Design review of a minibinder against a mycobacterial ESAT-6-like protein

The target was an ESAT-6-like protein from Mycobacterium. Its site was a long, mostly hydrophobic helical surface with polar and charged residues along the edges.

Target sequence: MVVTSAENDAGGRSLQIIPERVDSLAGEIGAATAQFGNALRGVDDEVRNLLGTGWQGTPGSQFHDAFVEWHNGASKVVSGMTELVEALRTAAQSFHNADQPR

The starting binder laid two helices along this site, and its 94 residues read: SDEEEIERLEKLIERIEEHEEILDKMKDLLEEMMEELEEMEEEEEEDSDELIKLIKKAIEIVKDQKEELKNFKKVSKKLLKVLKEEIAKKKKNQ

All structures, and the binding verdicts drawn from them, were computed rather than measured. Each mutant was built on and compared with the incumbent, the best design up to that point.

1. L30F/E32K changed the binder's first helix, where Leu30 touched target Met81 and Glu32 lay against target Leu25. The mutant was predicted to be less able to bind and was set aside. Phe30 additionally reached target Ile29 and Leu84, while Lys32 stayed on Leu25. Either the ring's bulk or the charge reversal could have been responsible.

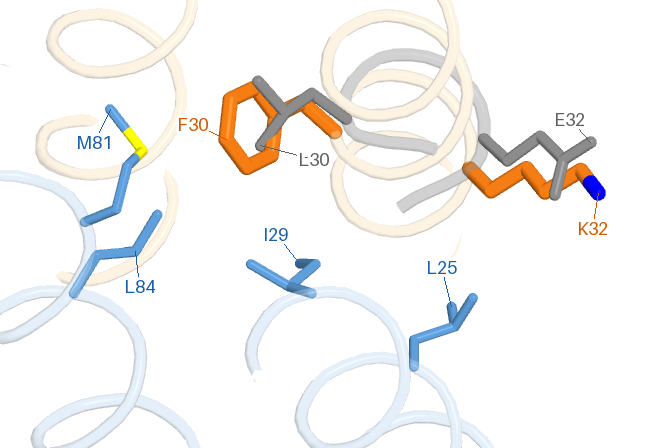
L30F/E32K, with old side chains in gray, new ones in orange, and target Leu25, Ile29, Met81 and Leu84 in blue. Dashes in these pictures mark polar contacts in a single prediction; some don't hold up in repeat predictions, and the text doesn't count them.

2. R8H replaced a first-helix arginine resting on target Asn49 and Leu50. When introduced into the incumbent, it had no clear effect on predicted binding and was not kept. His8 retained those neighbours and hydrogen-bonded to target Glu46, but binder Lys11 lost its salt bridge to that glutamate, suggesting an even trade.

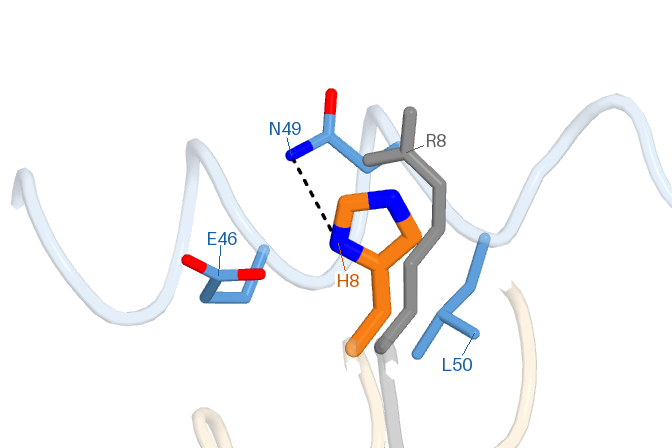
R8H beside target Glu46, Asn49 and Leu50.

3. E39I altered a first-helix glutamate that had no consistent contact with the target. The computed verdict was no gain, no loss, so the incumbent stood. Ile39 only grazed target Ile18, probably burying too little surface to matter.

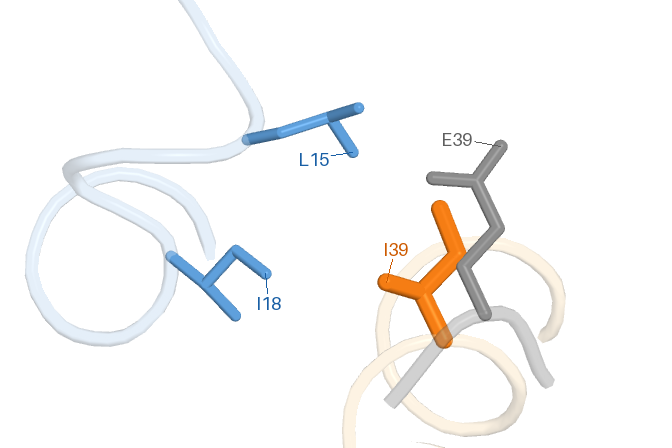
E39I near target Leu15 and Ile18.

4. R15N/L51Y changed both binder helices: Arg15, on the first, brushed target Gly42, Val43 and Glu46, while Leu51, on the second, sat against target Ala87 and Leu88. The mutant's predicted affinity came out far behind the incumbent's. Asn15 remained in marginal contact, and Tyr51 lay on target Leu88 and Ala91. Tyrosine may have been too bulky, or removing a positive charge near Glu46 may have been costly.

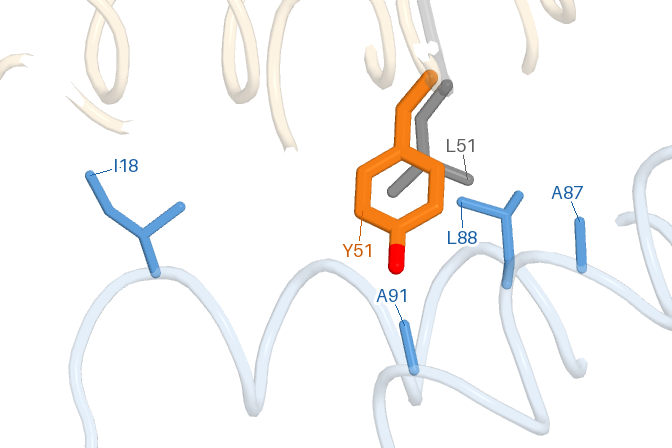
L51Y with target Ile18, Ala87, Leu88 and Ala91.

5. M26A/L30W changed the middle of the first helix, where Met26 nestled among target Ala32, Thr33, Phe36, Val77 and Met81, and Leu30 also touched Met81. The pair probably impaired binding severely, according to the prediction, and was dropped. The binder could not be placed reliably, leaving its new contacts unknown. Alanine may have left a cavity between the target's helices, and tryptophan may have crowded the surface next to it.

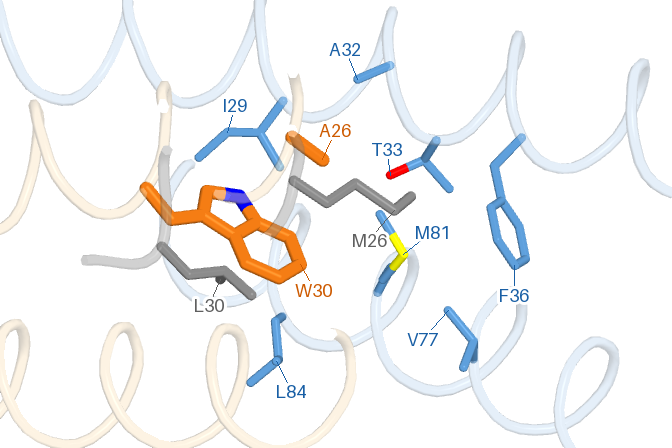
M26A/L30W among target Ile29, Ala32, Thr33, Phe36, Val77, Met81 and Leu84.

6. L51V shortened the binder leucine lying on target Ala87 and Leu88. This left modelled affinity about where it was, and leucine stayed. Val51 held only Leu88, which suggested that the Ala87 contact contributed little.

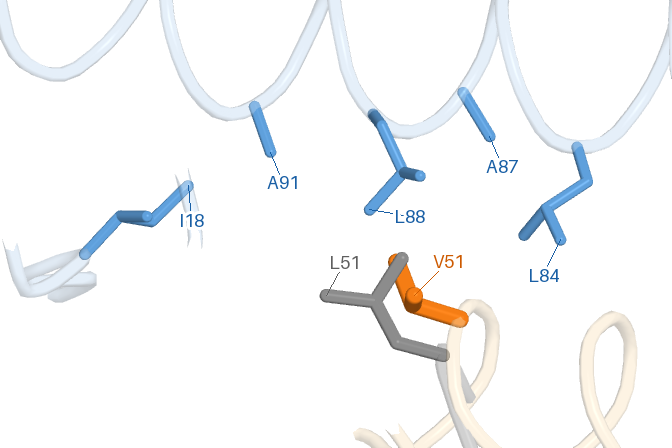
L51V with target Ile18, Leu84, Ala87, Leu88 and Ala91.

7. F72L/V75F moved an aromatic ring one turn along the second helix. Binder Phe72 had touched target Phe63, Ala66, Phe67 and Trp70, and binder Val75 had touched target Gln62, Phe63 and Ala66. The mutant was expected to bind about as well as the incumbent and was not adopted. Both new residues kept the same partners, so leucine seemed able to cover this aromatic patch, although the changes might have offset each other.

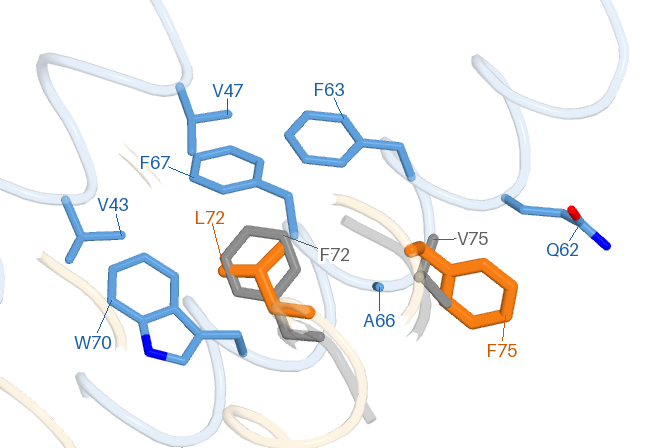
F72L/V75F facing target Gln62, Phe63, Ala66, Phe67 and Trp70.

8. R15Q/E32F removed two first-helix charges: Arg15, which skimmed target Gly42, Val43 and Glu46, and Glu32, which leaned on target Leu25. Introduced together, the changes impaired predicted binding and were discarded. Gln15 skimmed the same residues, while Phe32 found no lasting contact. Losing the Leu25 contact or the attraction to Glu46 could each have explained the result.

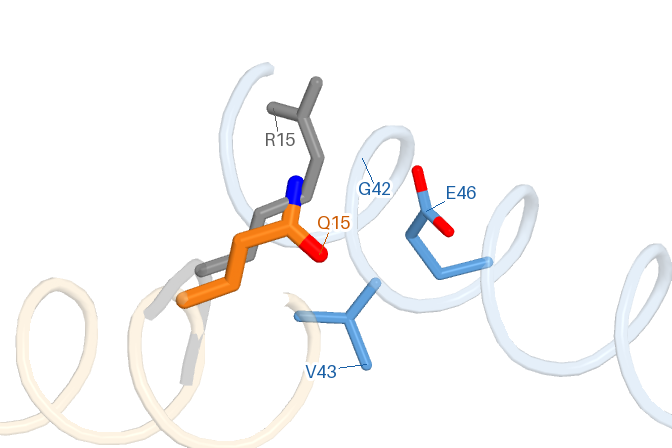
R15Q near target Gly42, Val43 and Glu46.

9. L23F/L30W enlarged two first-helix leucines, which touched target Phe36 and Met81 respectively. This mutant was one to drop, with far worse predicted binding. Phe23 stayed on Phe36, and Trp30 spread over target Ile29, Met81, Leu84 and Leu88. Meanwhile, binder Met26 lost target Ala32 and Val77, and binder Ile55 lost Leu84. The added bulk likely disturbed neighbouring packing, in keeping with the earlier aromatics at position 30, though none was tested alone.

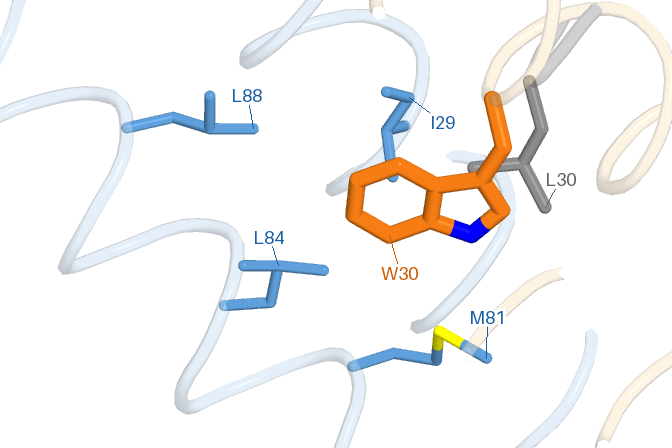
L30W against target Ile29, Met81, Leu84 and Leu88.

10. M40V replaced a methionine late in the first helix that lightly touched target Ile18 and Val22. It probably made no difference to binding, as modelled, and was not carried forward. Val40 settled more firmly on Ile18, apparently too small a gain at this edge to count.

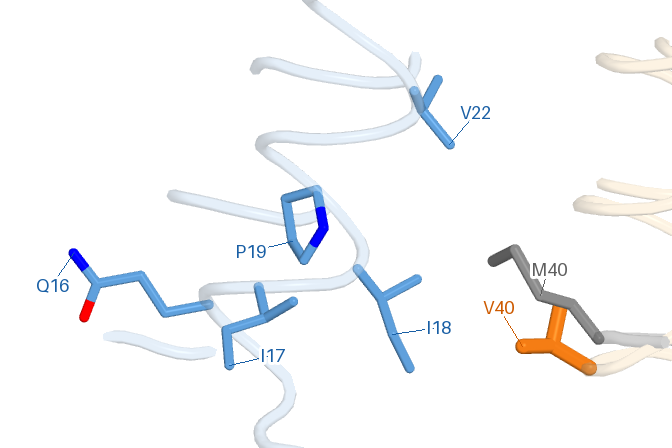
M40V near target Gln16, Ile17, Ile18, Pro19 and Val22.

11. E36D/F72M shortened binder Glu36, which lay along target Arg21 and formed a salt bridge with it, and replaced binder Phe72 on target Phe63, Ala66, Phe67 and Trp70. Together they lowered computed affinity sharply, and the incumbent remained. Asp36 kept the salt bridge but lost the packing, while Met72 kept the ring's partners. Binder Met33 also lost target Ile29. Aspartate's shorter reach and methionine's flexibility were both plausible causes.

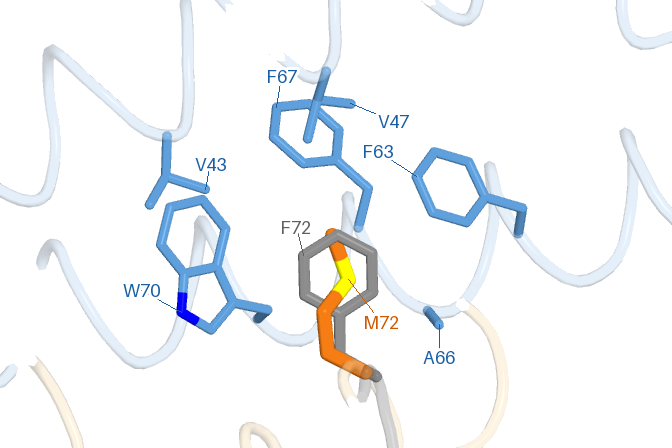
F72M with target Val43, Val47, Phe63, Ala66, Phe67 and Trp70.

12. L29H put a polar ring in place of a first-helix leucine touching target Glu28 and Ile29. It was predicted to leave the binder less able to bind and was rejected. His29 kept both contacts and hydrogen-bonded to Glu28, but binder Glu32 now sat close to that same acidic residue. The new bond may not have repaid this repulsion and the cost of stripping water from histidine.

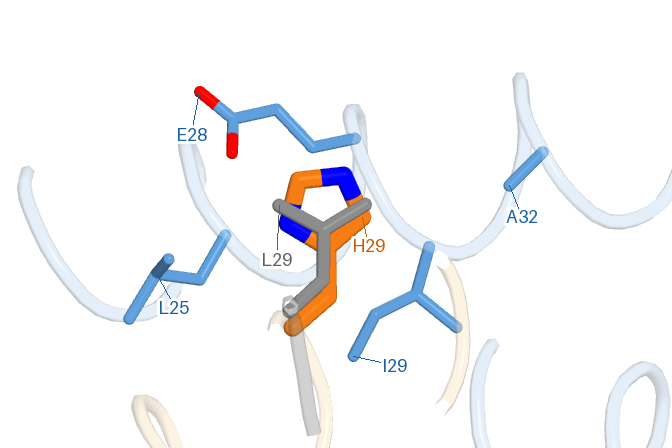
L29H beside target Leu25, Glu28, Ile29 and Ala32.

13. L51M lengthened the binder side chain resting on target Ala87 and Leu88. Placed in the incumbent, it weakened modelled binding, so leucine was retained. Met51 kept those partners and added target Ala91, while binder Glu36 stopped packing against target Arg21. The local contacts did not explain the loss, though the valine and tyrosine mutants were consistent with a preference for a compact residue.

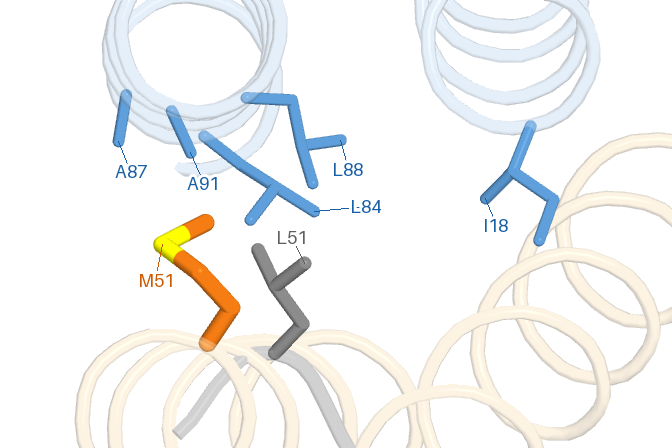
L51M with target Ile18, Leu84, Ala87, Leu88 and Ala91.

14. E36L/I55V replaced binder Glu36, the salt-bridge partner of target Arg21, and trimmed second-helix Ile55, which touched target Leu84. Predicted affinity came out ahead, and this mutant became the incumbent. Leu36 lay against target Ile18, Arg21 and Val22, while Val55 stayed on Leu84. Covering that nonpolar patch was plausibly worth more than a salt bridge competing with water, but the two changes were not separated.

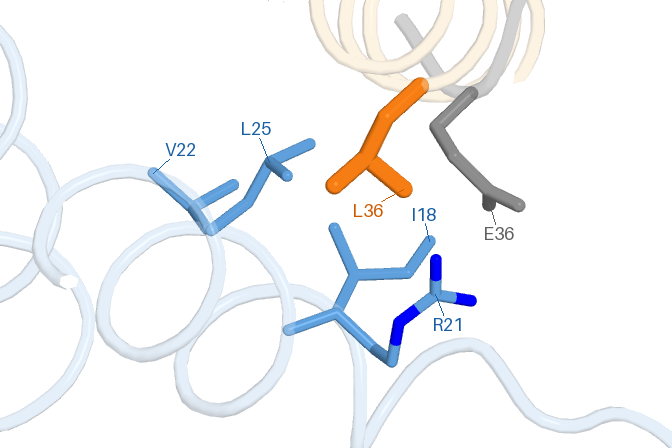
E36L among target Ile18, Arg21, Val22 and Leu25.

15. H19F changed a first-helix histidine that sat among target Phe36, Ala39, Leu40 and Trp70 and hydrogen-bonded to the backbone of Ala39 and Leu40. By the prediction it probably improved binding, and it joined E36L/I55V in the incumbent. Phe19 kept the same neighbours without those hydrogen bonds, and binder Gln65 lost its own bond to the Trp70 backbone. This hydrophobic pocket seemed to suit a nonpolar ring, which is cheaper to bury than histidine.

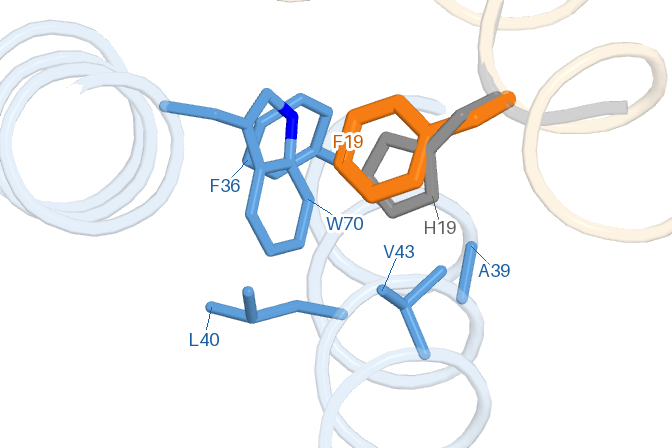
H19F among target Phe36, Ala39, Leu40, Val43 and Trp70.

16. F72L/V75N replaced binder Phe72, by then touching target Val47 as well as Phe63, Ala66, Phe67 and Trp70, and binder Val75, which lay on target Gln62, Phe63 and Ala66. The effect was to raise predicted affinity, and both changes were kept. Leu72 gave up only Val47 and Asn75 only Phe63, while binder Leu9 reached Phe63 and binder Val82 reached target Pro59. Since F72L had brought no gain alongside V75F on the earlier incumbent, leucine alone could not be credited. Having no bulky ring at either position may have let the helices settle better.

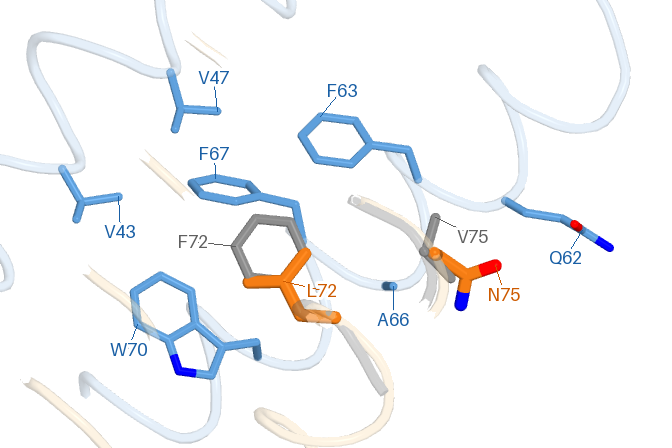
F72L/V75N facing target Val47, Gln62, Phe63, Ala66, Phe67 and Trp70.

The best design overall carried H19F/E36L/I55V/F72L/V75N. It was predicted to bind far better than the start, with a confidently modelled interface.

Final sequence: SDEEEIERLEKLIERIEEFEEILDKMKDLLEEMMELLEEMEEEEEEDSDELIKLVKKAIEIVKDQKEELKNLKKNSKKLLKVLKEEIAKKKKNQ

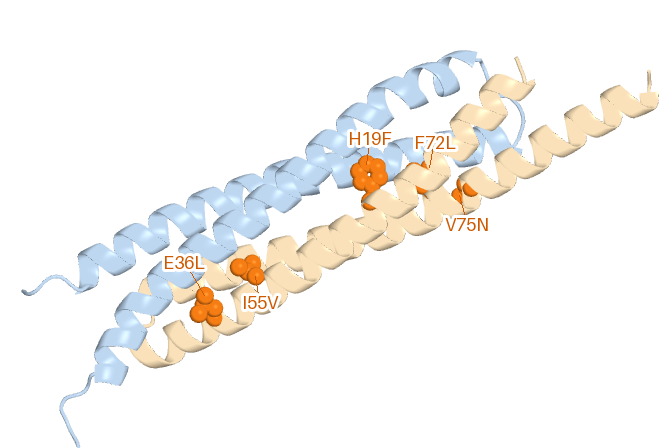
The final complex, with the target in pale blue, the binder in pale orange and side chains that differ from the start as orange spheres.

The predictions favored a continuous hydrophobic stripe with side chains sized to fit. At its centre, they preferred a nonpolar ring at binder position 19, against target Phe36 and Trp70, and binder Met26 spanned the target's helices. Leucine was favored at binder position 29 and, in paired changes, at 36 beside target Ile18 and Val22 and at 72 on the aromatic patch around target Phe67. Compact aliphatic residues suited binder positions 51 and 55, and polar asparagine was accepted at 75. At the rim, binder Lys11 and Arg15 formed salt bridges with target Glu46 in the final model.

The predictions argued against histidine at binder position 29 and methionine at 51. On the weaker evidence of paired changes, they also disfavored aromatics at 23, 30 and 51, shrinking Met26, aspartate at 36 with methionine at 72, and replacing Arg15 or Glu32. Added contacts or hydrogen bonds did not by themselves signal better predicted binding.